# Edits to a minibinder against an archaeal Roadblock/LAMTOR2 domain-containing protein

The target was a Roadblock/LAMTOR2 domain-containing protein from Archaea.

Target sequence: MPPATISMTPLHLQLIVPMRILETLRSDASASLAVIIDIEALPIFTSPSGSDASAISGRWAALMQSLAPVSQKSASGPMEELVISGTEGEVIASRLGDSHWLLLVVDDKSMLGRAKYAIAESKSLLQRKL

Starting minibinder: MSEPEPEELTLEEFEEELEELAEEAEEDDTELLTIYIRMKDAPSEAMLYALAIRLDAEGTFRWAALLQSPDGEERLAYAGSVTVPL

The predicted pose of the binder on its target:
């Protein structure tokens, strides 16, 4: 029997659609890991599914706290995107609206431009489905 | 008040601070991060270098940054630190 209520997206589709967008984005970016992090710094979606994102999300939270004084000196709006280079590889972080961040782990430095493009193409849709 | 503000550096002092941070990261087996940041409303990319050195007992992150103004006309260098639980 179909529901009689107004056409809101069913709960399970709300979870599946962001995960499909995230997996497509990870593939287009050639990223080894993609994570969406909420305002409490908790990883709420990962690709590949089931990945352990607790370490990267914790390091993300610490980094954002460390950068607050730097961003205050810049004083021209919120941080929108970061490219973080370390000995273990590259991470692109992109803001998704007011309350989420996307993190991509990109092992191949030559793919950073494509990763940024893939983020730009998916950002509005991903933000709307969160 | 009691919150330390970042210390402004000359460009020469910035380069010296980066070299010191890199040497300390190698000696302490901690990670040196290079970070480029784009601000939402900036007309061009802001370029920031933030370096993190983690101390075992305190979790201190030291950093040095080269910032570009929103209009792209100035670059200013800063250094500072913050301690976070790890």
């Amino acid at each position: 029997m179909p529901p009689a209520t107004i056409s809101m997206t069913p709960l399970h589709l709300q979870l599946i659609v962001p995960m499909r967008i995230l997996e497509t984005l990870r593939s287009d970016a050639s990223a080894s890991l993609a994570v969406i992090i909420d305002i409490e710094a908790l990883p709420i979606f990962t690709s590949p599914s089931g990945s352990d994102a607790s370490a990267i999300s914790g390091r993300w939270a610490a980094l954002m706290q460390s950068l607050a004084p730097v961003s205050q000196k810049s004083a021209s709006g919120p941080m929108e995107e970061l490219v973080i280079s370390g000995t273990e590889g590259e991470v692109i972080a992109s803001r998704l609206g007011d309350s989420h961040w996307l993190l991509l782990v990109v092992d191949d430095k030559s793919m950073l431009g494509r990763a940024k493009y893939a983020i730009a193409e998916s950002k509005s849709l991903l933000q709307r489905k969160l | 008040m009691s919150e330390p503000e970042p210390e402004e550096l000359t460009l020469e002092e910035f380069e010296e601070e980066l070299e010191e941070l890199a040497e300390e990261a190698e000696e302490d087996d901690t990670e040196l991060l290079t970070i480029y940041i784009r601000m939402k409303d900036a007309p061009s990319e802001a370029m920031l270098y933030a370096l993190a050195i983690r101390l075992d007992a305190e979790g201190t992150f030291r950093w040095a940054a080269l910032l570009q103004s929103p209009d792209g006309e100035e670059r200013l260098a800063y250094a500072g630190s913050v301690t976070v639980p790890l």

All structures and binding effects were computed rather than measured, and may be mistaken.

## 1. S69→E

S69→E improved the modelled interface and became the current lead. The binder's loop serine had made no lasting contact, whereas the longer glutamate just reached target K73, S74 and A75. Its charge may have suited the nearby lysine, although no salt bridge appeared.

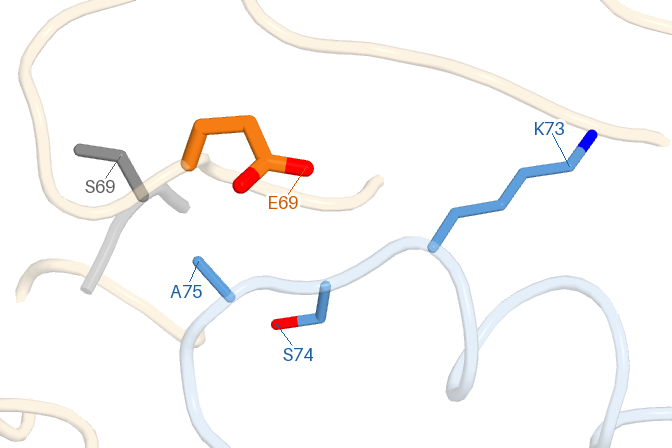
S69→E beside target K73, S74 and A75, with the old side chain gray, the new one orange and target residues blue. Each close-up shows one of several predicted models, with close polar atoms joined by dashes; the discussion ignores those that don't recur across predictions.

## 2. L33→F

Predicted binding was much stronger with L33→F, which was carried forward. On the binder's first strand, leucine had touched only target I84; phenylalanine also reached W60 and G86, and binder F61 gained contact with W60. The larger ring probably completed a hydrophobic cluster around that tryptophan.

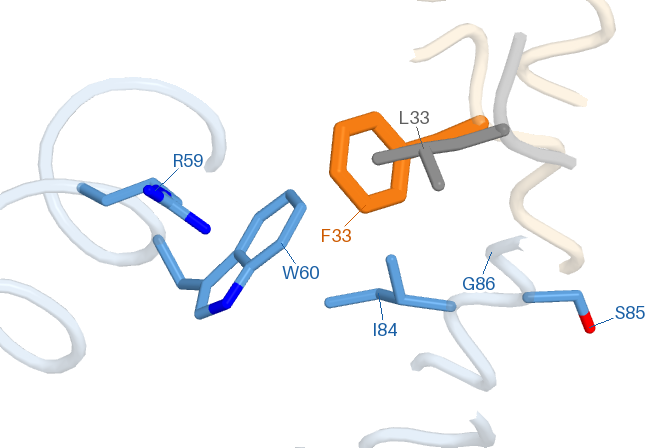
L33→F with target R59, W60, I84, S85 and G86.

## 3. M39→S

M39→S weakened predicted binding and was discarded. The first-strand methionine had lain against target S71, S76, P78 and M79. Serine kept only S76, and its new hydrogen bond to the target's G77 backbone apparently could not replace the lost packing.

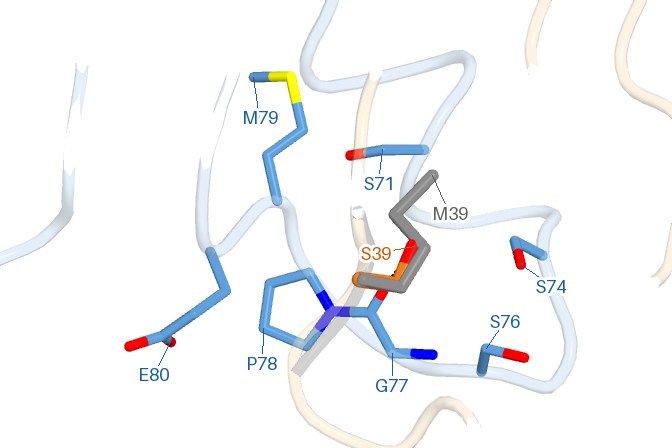
M39→S with target S71, S74 and S76 through E80.

## 4. E5→D + L55→E

The modelled interface deteriorated sharply with E5→D + L55→E. Binder loop position 5 had no persistent contact either way. On the second strand, glutamate turned a glancing contact with target R59 into a salt bridge, but binder F33 and F61 both lost target W60. The charge pair may have come at the expense of hydrophobic packing.

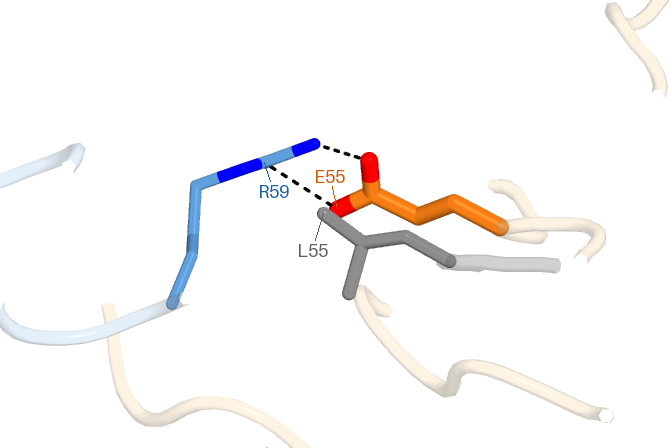
L55→E with target R59.

## 5. E45→P + V82→L

E45→P + V82→L gave much weaker predicted binding. Neither loop residue at binder position 45 engaged the target. On the fourth strand, valine had rested against target helix residues A62 and S66, while leucine met Q65 and S66. Leucine may have fitted less well, or proline may have strained the loop.

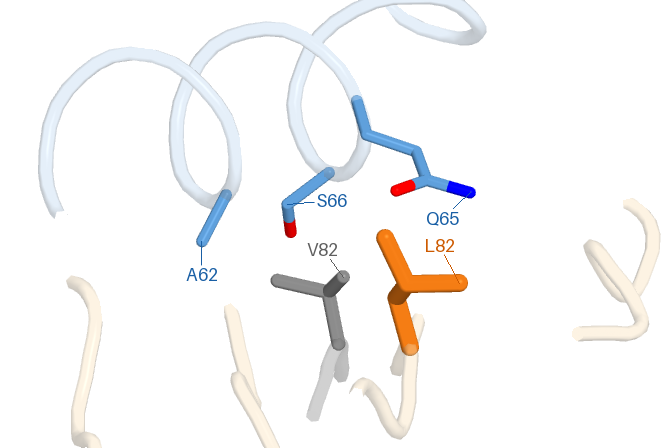
V82→L with target A62, Q65 and S66.

## 6. V82→Q

With V82→Q, the modelled interface deteriorated greatly. Glutamine exchanged valine's packing for hydrogen bonds to target Q65 and the S66 backbone, while binder F33 and F61 lost target W60. Together with the leucine variant, this suggested that a compact nonpolar residue suited the site.

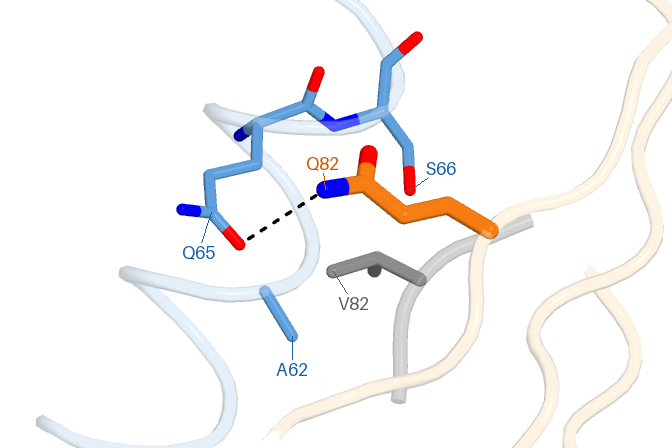
V82→Q with target A62, Q65 and S66.

## 7. I37→L + F61→R

Predicted binding fell steeply for I37→L + F61→R. The first-strand leucine preserved isoleucine's contacts with target M79 and L82. On the third strand, phenylalanine had packed against target R59, W60 and L63, but arginine only grazed A62 and S66. Placing a charge in this largely hydrophobic patch seemed the likelier cause.

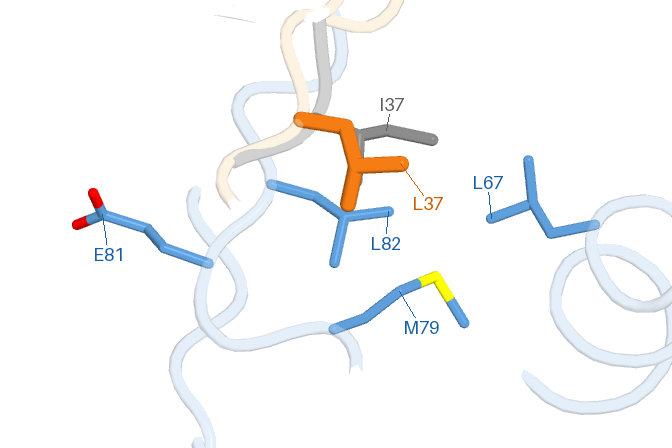
I37→L with target L67, M79, E81 and L82.

## 8. F61→L

F61→L left predicted binding weaker than in the current lead. Of the ring's three partners, leucine retained only a faint contact with target L63, and binder F33 lost target W60. Hydrophobicity alone seemed insufficient without the ring's size and shape.

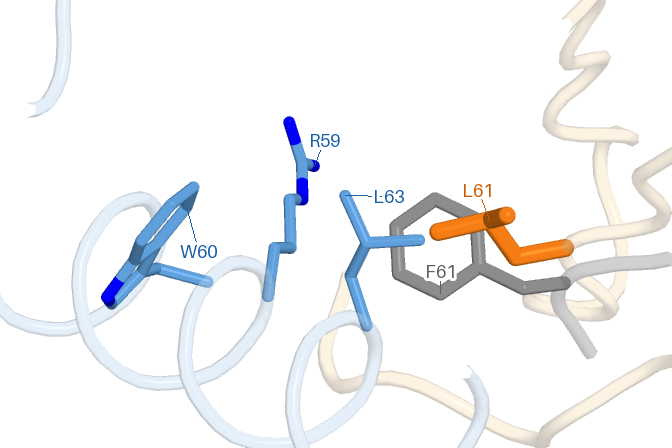
F61→L with target R59, W60 and L63.

## 9. K40→R + Y78→F

The modelled interface deteriorated with K40→R + Y78→F. The binder's loop arginine kept lysine's backbone hydrogen bond to target P78 and added a salt bridge to E80, but approached the similarly charged R95. On the fourth strand, phenylalanine preserved tyrosine's packing against target V70 and K73. The binder's aromatic contacts with target W60 disappeared, with neither edit clearly responsible.

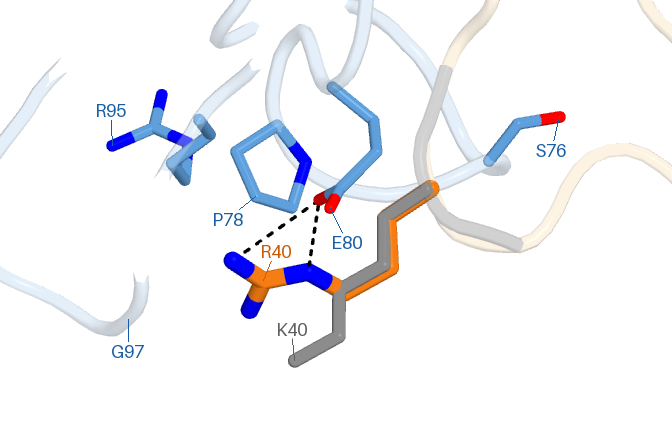
K40→R with target S76, P78, E80, R95 and G97.

## 10. P6→A + F61→R

Much weaker predicted binding followed P6→A + F61→R. Alanine abandoned the contacts that the binder's loop proline had made with target P69 and V70. Arginine met only target A62 in place of R59, W60 and L63. Either loss could have contributed, although every variant lacking binder F61 had fared worse.

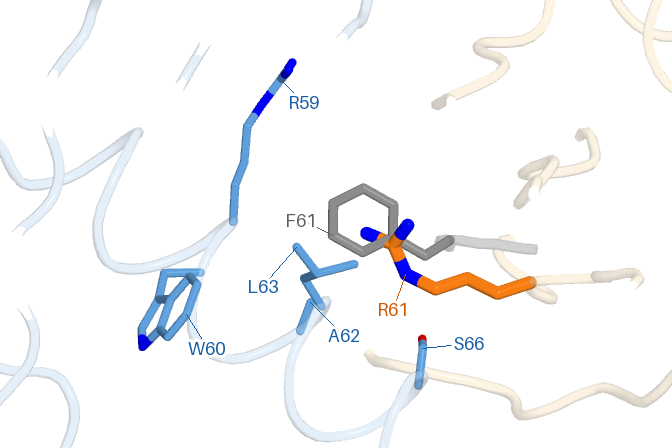
F61→R with target R59, W60, A62, L63 and S66.

## 11. D41→S

D41→S left predicted binding essentially unchanged, and the current lead was retained. Both loop residues touched target S76 and shared a backbone hydrogen bond with it, so the aspartate's charge appeared dispensable.

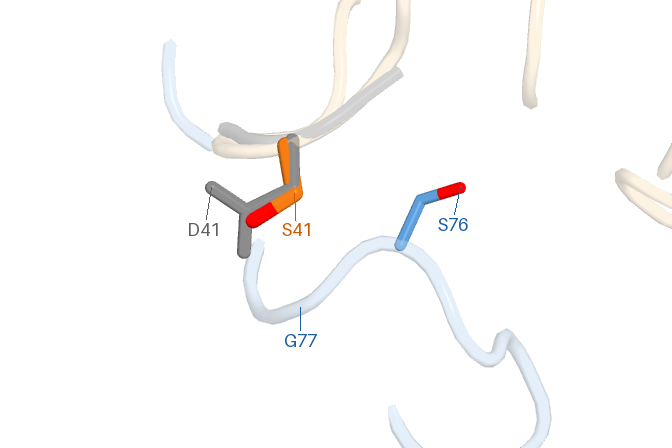
D41→S with target S76 and G77.

## 12. T34→E + K40→P

For T34→E + K40→P, the modelled interface deteriorated. The first-strand glutamate kept threonine's backbone pairing with target S85. Proline, which has no amide hydrogen, lay against target S76, G77 and P78 but lost lysine's backbone bond to P78. Binder D41 also lost its bond to target S76, suggesting a disturbed loop.

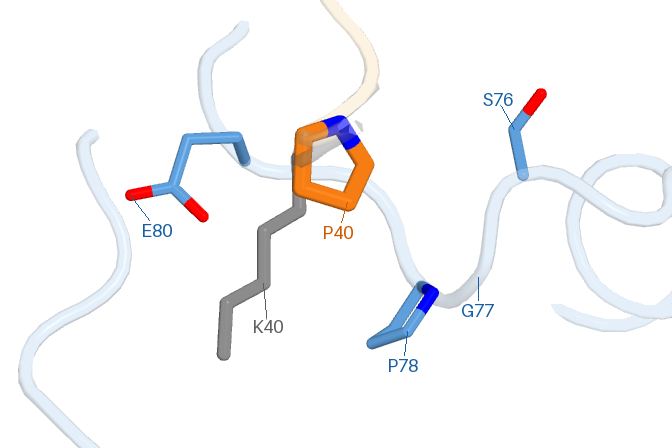
K40→P with target S76, G77, P78 and E80.

## 13. P4→D + Y78→F

P4→D + Y78→F produced weaker predicted binding. Binder loop position 4 stayed without a stable contact, and phenylalanine again matched tyrosine against target V70 and K73. The binder's packing against target W60 was lost, but the local contacts did not explain why.

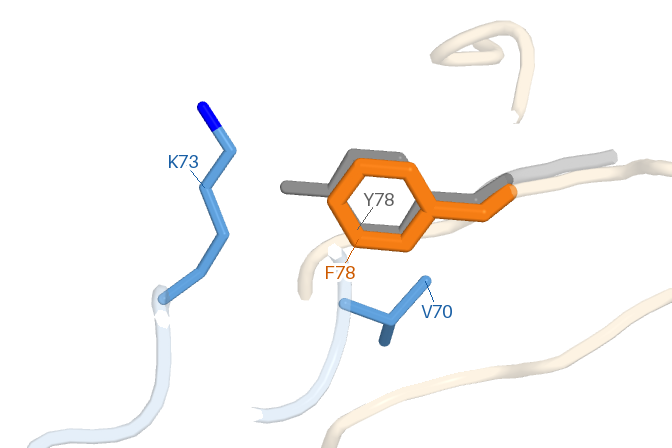
Y78→F with target V70 and K73.

## 14. D41→V + A42→L

D41→V + A42→L caused a large deterioration of the modelled interface. Valine still touched target S76 but lacked aspartate's backbone bond, and leucine lost alanine's marginal contact with the same residue. Binder F33 and F61 also parted from target W60. The bulkier nonpolar pair may have reshaped this binder loop.

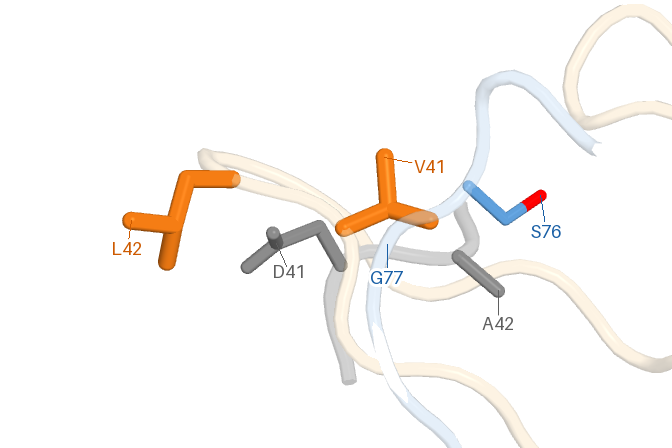
D41→V + A42→L with target S76 and G77.

## 15. E3→I + T34→I

Predicted binding was stronger with E3→I + T34→I, and this variant became the current lead. Near the binder's N-terminus, isoleucine settled against target Q65 and S66, where glutamate had made no lasting contact. Binder I34 kept the backbone pairing with target S85, and binder S81 gained a backbone hydrogen bond to target S66. Added packing and isoleucine's preference for strands could each have helped.

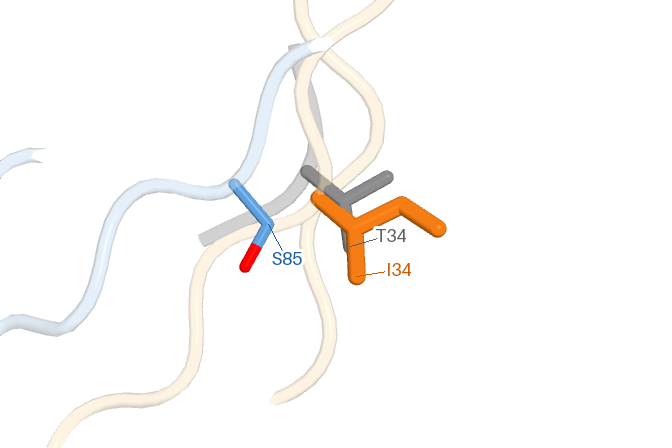
T34→I with target S85.

## 16. Y36→M

The modelled interface deteriorated with Y36→M, which was not kept. Tyrosine and methionine made the same first-strand backbone pairing with target V83, so the contacts left the decline unexplained.

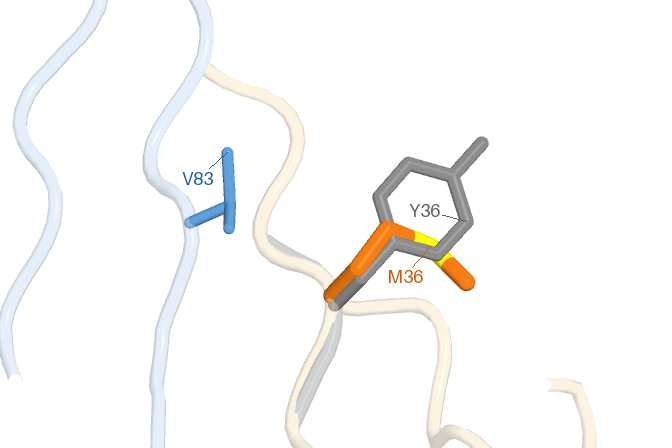
Y36→M with target V83.

## The best design and what the predictions favored

Variant 15 was the best overall, carrying E3→I + L33→F + T34→I + S69→E. Its interface was modelled with confidence, and its predicted binding was much stronger than at the start.

Final minibinder: MSIPEPEELTLEEFEEELEELAEEAEEDDTELFIIYIRMKDAPSEAMLYALAIRLDAEGTFRWAALLQEPDGEERLAYAGSVTVPL

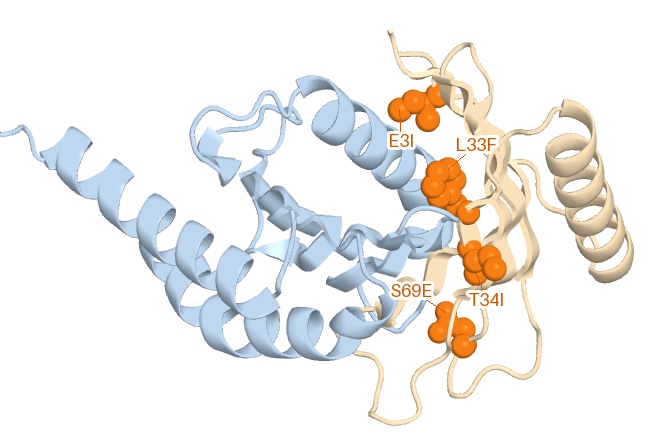
The final complex, with the target pale blue, the binder pale orange and side chains changed from the start as orange spheres.

The predictions favored a binder whose first strand and following loop paired through the backbone with target S85 to E80, P78 and S76. Along this edge, binder I35 and I37 packed against the target's nonpolar residues, long M39 outperformed serine, and Y36 outperformed methionine. Binder position 41 accepted aspartate or serine.

At the target helix, the models preferred aromatic rings at binder positions 33 and 61 around target W60, and compact valine at binder 82 against target A62 and S66. Glutamate at binder 69 was favored, as were isoleucines at 3 and 34 as a pair.

The predictions argued against trading this packing for hydrogen bonds or salt bridges, and against variants with arginine at binder 61, proline at 40 or bulky nonpolar residues at 41 and 42.